# Designing a minibinder for a Sphingomonas SPOR domain-containing protein

The target is a SPOR domain-containing protein from Sphingomonas.

Target sequence, possibly a single domain: MFGAVAVAAVLPAASQAQEQPSTELVLYPKGNYKGAGRHIAGASQSMQLFTVRSVKIPEGMSWELCSGNTFTGCTEFPKSDPGMVMTVRSVRPVAPKITTISGAVGTAVAGPNPSMRGMASEYFVAPATNGARVEVPEGSAEAMSRRAREFCRTRGWRMAVYARLQTLEGRSFLADVLCADNE

Starting binder: MKTVKKGNKKITYSAEKENGKLIIRVYVEKGKKKKTFIFELDEKDEAEGYYLLSRFIEFLLEVKDN

Backbone model:
Amino acid sequence: MFGAVAVAAVLPAASQAQEQPSTELVLYPKGNYKGAGRHIAGASQSMQLFTVRSVKIPEGMSWELCSGNTFTGCTEFPKSDPGMVMTVRSVRPVAPKITTISGAVGTAVAGPNPSMRGMASEYFVAPATNGARVEVPEGSAEAMSRRAREFCRTRGWRMAVYARLQTLEGRSFLADVLCADNE
Amino acid sequence: MKTVKKGNKKITYSAEKENGKLIIRVYVEKGKKKKTFIFELDEKDEAEGYYLLSRFIEFLLEVKDN
């Protein structure tokens, strides 16, 4: 008769860092993602001139790389490109093509407001009601705050913590509203 | 976690998939003030979640401290 000796294995703690999906644009001075990369988390309307020869675009994002300041002379990159050449002075993320809403560019879109919702707050990039962007014809900080609060209330929140105005062809609209029940 | 800085603002953030959700965490320091934002999206909306996060970070860096 052969007895099996069971050896208790000590399981290692699951301490492996899961690779966090990057939301950063990376600009490389050499092809094939080589050289010291410039990491950019959000829009930059003016940056030191950088000659880009490859670019990493985070999965699911699209970015404009622009040769001039303040987003002039732009080329859209909907995915990483291992071989290109461009001088860049400004960059910004753009809406994903497959989930683009016209409201982000000032046209009304029937459909859901794009938002990130949590237990305590909700962020709306292009607030819209009844298929139209929320306009602030007064263009004042007071009117912006009032209309942002009204918008947040329609979404089940008591207040707007942050808001800003976006001017499109001479008209002012709510943009970047953060809703919450308290500050 | 990733960190970005502009002036007196420091923003640390992550986006992690947990139990079929995309969990977005944003920690903001402005001088002595600290704020935390936590959002959930359906995992199927992951691409939109990354776009919204990037727009939110850009907005937080630009909003004025008053």

All structures and changes in binding described here are computed predictions, not measurements.

## The binder's helix

What happens when F56K puts a lysine in the binder's helix? The edit is predicted to be very harmful. F56 rests against target M116, Y123 and L178, whereas the lysine candidate cannot be placed reliably on the target. A charge is probably costly to bury in this greasy patch.

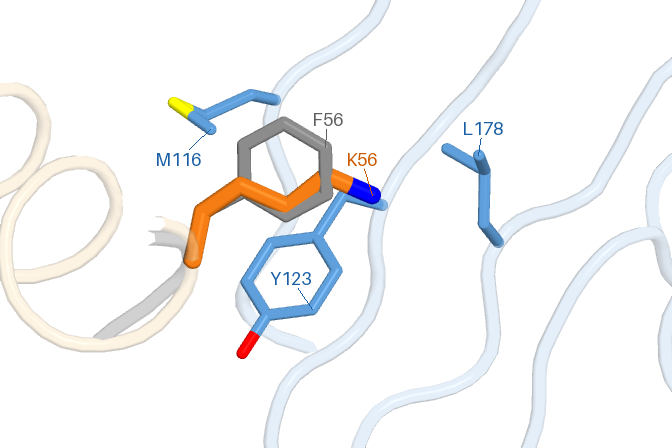
F56K overlaid on the earlier pose, with the old side chain gray, the new one orange, and target M116, Y123 and L178 blue. Here and below, any dashes link polar atoms that lie close in one sampled model; some don't hold up in repeat predictions, and the text doesn't count them.

How does the helix take E46D+L53K? The calculation strongly disfavors the pair and finds no dependable binding position. Beforehand, E46 has no lasting contact and L53 only grazes target M116, so contacts explain little. Lysine might disturb the binder's own packing, but neither edit is tested alone.

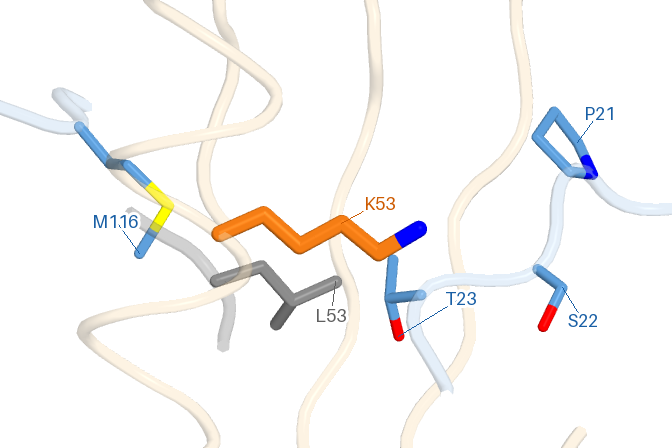
L53K overlaid on the earlier pose, with target P21, S22, T23 and M116.

## Strand 4 and the helix

What does F39Y+E62P, in strand 4 and at the helix's end, do? Its predicted effect is negative. F39 lies against target M116, R117, S121, Y123 and L178; in a shifted pose, Y39 meets M116, R117 and G118 and hydrogen-bonds to S121. Proline removes E62's salt bridge to target R164, and binder F59 loses target A163 and R164. Either edit could be responsible.

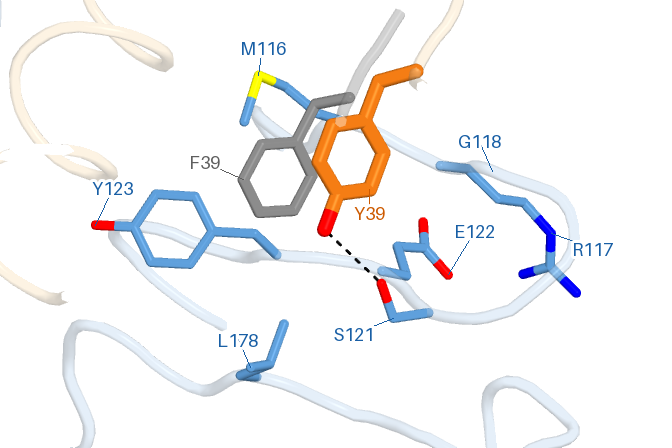
F39Y beside target M116, R117, G118, S121, Y123 and L178.

Does A47T+Y50F, early in the helix, improve matters? It scores below the working design, still the starting sequence. A47 barely reaches target G60, while T47 touches target T107 as the binder moves. Y50 leans on target T23, but F50 has no steady partner. The missing hydroxyl or threonine's branched shape may be the cause.

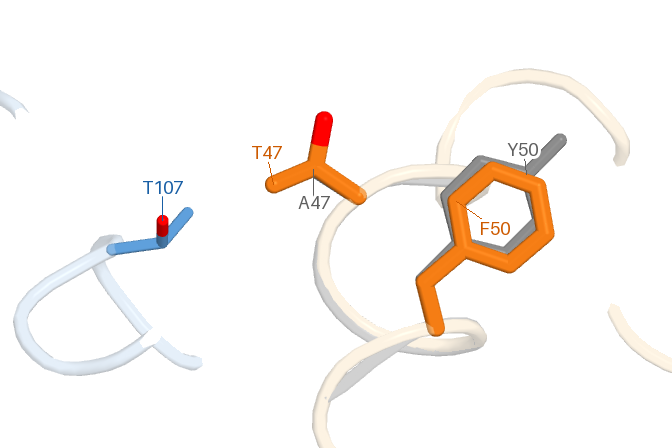
A47T+Y50F with target T107, the old binder overlaid on the new pose.

What about F59Y+L60F, late in the helix? It is predicted to weaken binding greatly. F59 sits against target Y162, A163, R164 and D176, and L60 against Y162, but the candidate has no reliable pose. Two larger side chains may crowd this site.

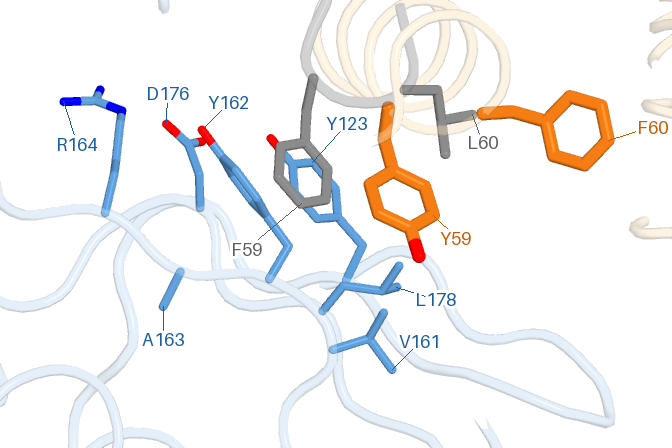
F59Y+L60F among target Y123, Y162, A163, R164 and D176.

How does F39Y fare alone? It is predicted to be helpful and enters the working design. The ring again trades target Y123 and L178 for G118 and a hydrogen bond to S121, which suits a hydroxyl-bearing side chain. As the pose shifts, binder F59 gains target Y123, although binder E40 loses its backbone hydrogen bond to target R117. This points to E62P as the earlier liability, perhaps because proline disrupts helices.

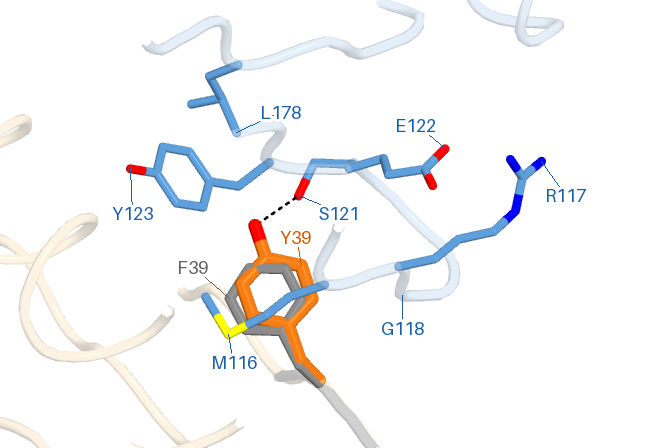
F39Y with target M116, R117, G118 and S121, the old binder overlaid on the new pose.

## The loop, the helix's start and strand 2

Does K44L matter, in the loop before the helix? The calculation disfavors it. Neither side chain holds a steady target contact, so there is no direct explanation. The binder does shift, separating its F56 from target L178 and breaking the salt bridge between its E58 and target R164.

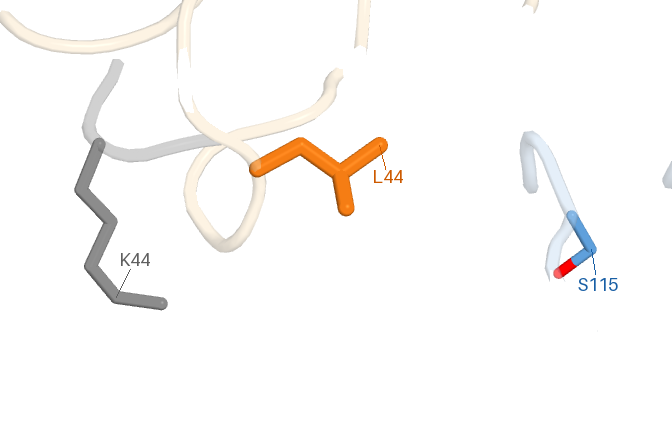
K44L with target S115, the old binder overlaid on the new pose.

And a leucine near the helix's start, E48L? This candidate scores above the working design and replaces it. E48 only brushes target P114 and S115, while L48 settles against target T99, plausibly a better use of a nonpolar side chain. In the adjusted pose, binder Y50 reaches target M61 and binder Y13 hydrogen-bonds to target E24, though binder E62 loses its salt bridge.

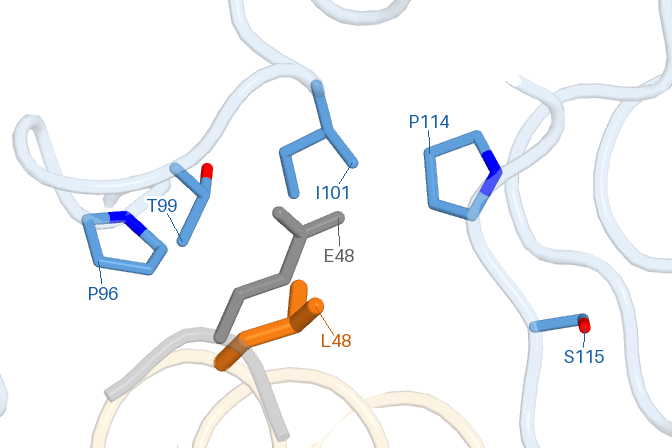
E48L among target P96, T99, I101, P114 and S115.

What comes of A15H in strand 2? It is predicted to be harmless but no better, and is not kept. Alanine scarcely touches target P21; histidine hydrogen-bonds to that residue's backbone and lies against it and target T23. Binder L53 meanwhile loses T23, so gains and losses may cancel.

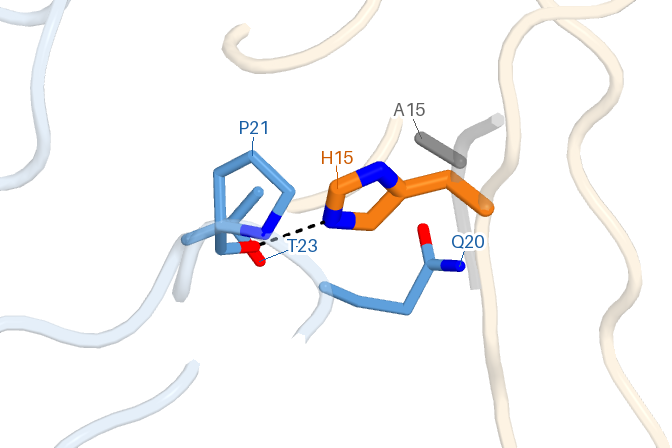
A15H beside target Q20, P21 and T23.

## Strand 4 and the ends of the helix

How does strand 4 respond to F37H+L41I? The predicted effect is positive, and both edits are carried forward. H37 keeps phenylalanine's contact with target L178 and adds a hydrogen bond to target S121, while I41 touches target M116 as leucine does. Binder K35 also gains target N182 and E183. Histidine's ability to both pack and hydrogen-bond is a plausible reason, but the credit belongs to the pair.

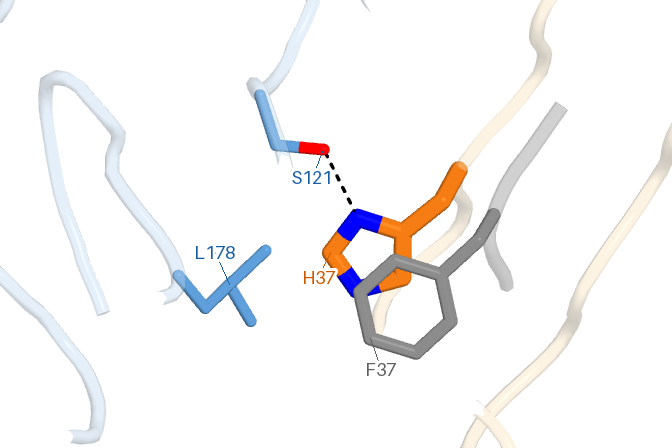
F37H with target S121 and L178.

What if F59I swaps a ring in the helix for a branched chain? It is predicted to be very harmful. F59 now spans target Y123, Y162, A163, R164, D176 and V177, of which isoleucine keeps only Y123, Y162 and D176. Being hydrophobic seems insufficient without the ring's breadth.

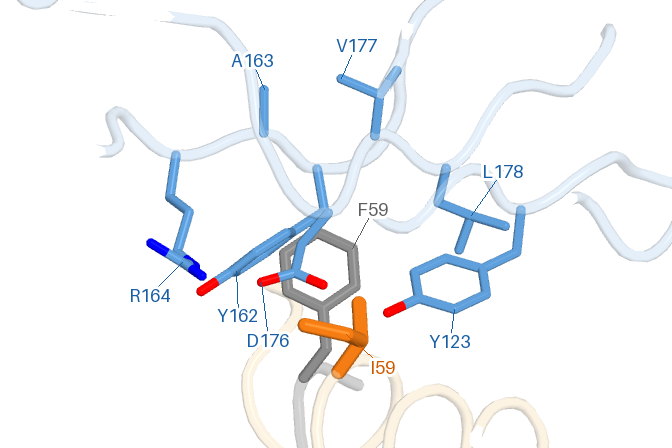
F59I among target Y123, Y162, A163, R164, D176 and V177.

What about A47Q+F59Y, which keeps a ring there? It scores far below the working design. Q47 gives up alanine's contacts with target G60 and P96, and Y59 touches only target Y162 and L178 in a shifted pose. Both candidates containing Y59 fare badly, suggesting that its hydroxyl fits poorly, although neither isolates it.

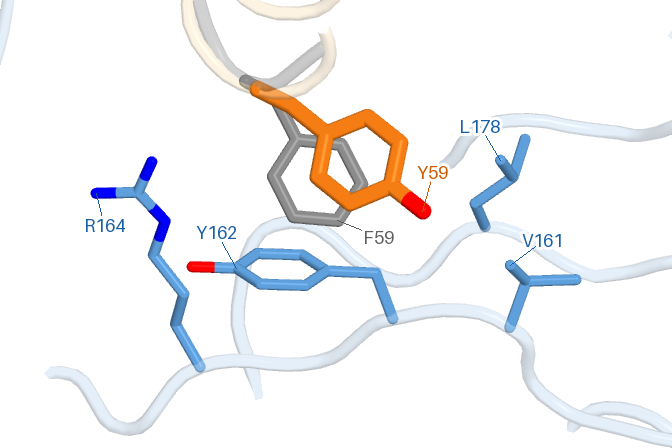
F59Y with target V161, Y162, R164 and L178, the old binder overlaid on the new pose.

## The middle of the helix and strand 2

Does S54N, midway along the helix, make a difference? Predicted binding is essentially unchanged, so serine stays. Both residues hydrogen-bond to the backbone of target A41, and either small polar side chain appears able to fill the role.

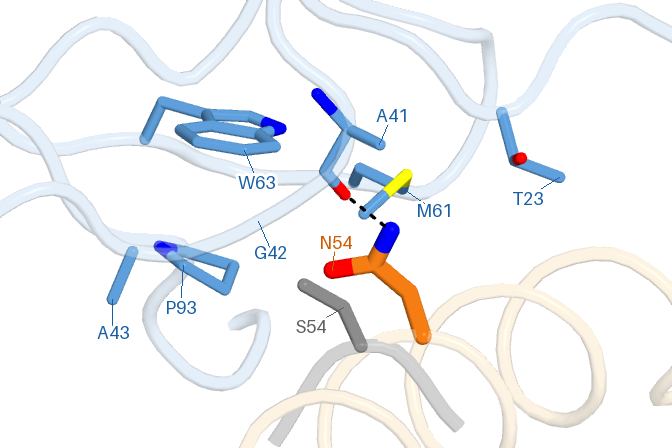
S54N near target A41, G42, A43, M61 and W63.

What follows when Y13F removes a hydroxyl from strand 2? Binding is predicted to weaken. In the working design, Y13 now just skims target A41; F13 instead meets target I98. The binder shifts, and its A47 and Y50 lose target G60 and M61, respectively. The new contact may not repay that rearrangement.

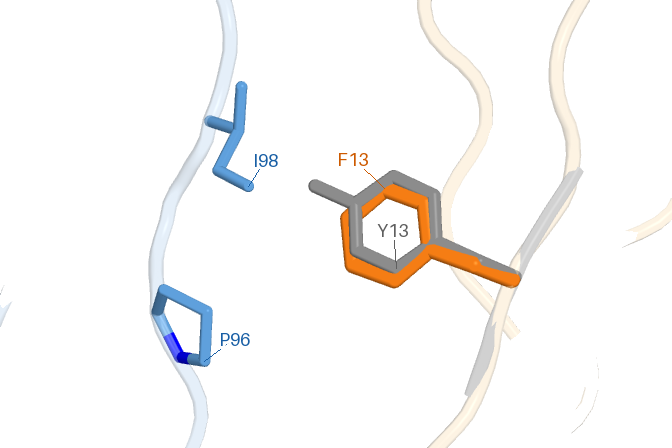
Y13F with target P96 and I98, the old binder overlaid on the new pose.

How does an acidic residue in the helix, F56D, fare? The calculation strongly disfavors it. F56's packing against target M116, Y123 and L178 gives way to contact with target M119 and hydrogen bonds to the backbone of M119 and A120, as the binder moves. As with lysine, a charged group seems a poor substitute for the nonpolar ring.

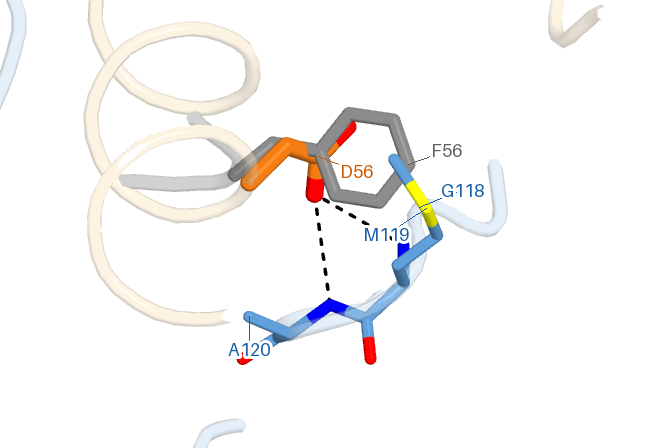
F56D with target G118, M119 and A120, the old binder overlaid on the new pose.

## The whole interface

The best design carries F37H+F39Y+L41I+E48L and scores far above the start in predicted binding.

Final binder: MKTVKKGNKKITYSAEKENGKLIIRVYVEKGKKKKTHIYEIDEKDEALGYYLLSRFIEFLLEVKDN

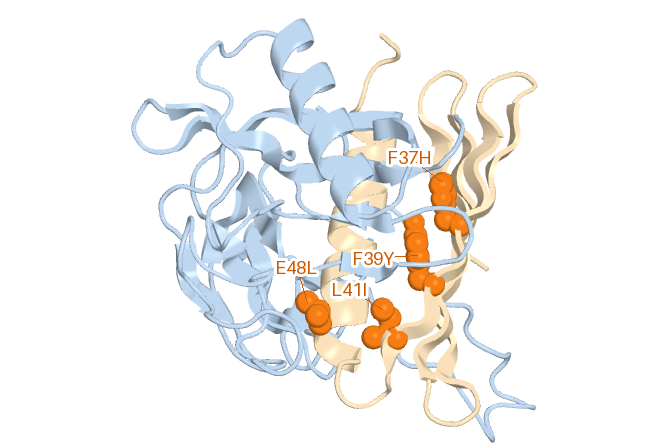
The final complex, with the target pale blue, the binder pale orange, and side chains that differ from the start as orange spheres.

The predictions favor phenylalanine at binder positions 56 and 59, the first covering target M116, Y123 and L178, the second the surface around target Y162 and D176. On strand 4, they favor rings that can also hydrogen-bond to target S121: Y39, and H37 as tested together with I41. Leucine is preferred to glutamate at binder position 48, where it finally rests on target I101. Position 54 accepts serine or asparagine, and position 15 alanine or histidine.

The predictions argue against a charge at binder position 56, isoleucine at 59, phenylalanine at 13, leucine at 44 and probably proline at 62. Tyrosine at 59 and lysine at 53 are suspect, though only from paired edits. Added hydrogen bonds appear worthwhile only when the helix's aromatic packing stays in place.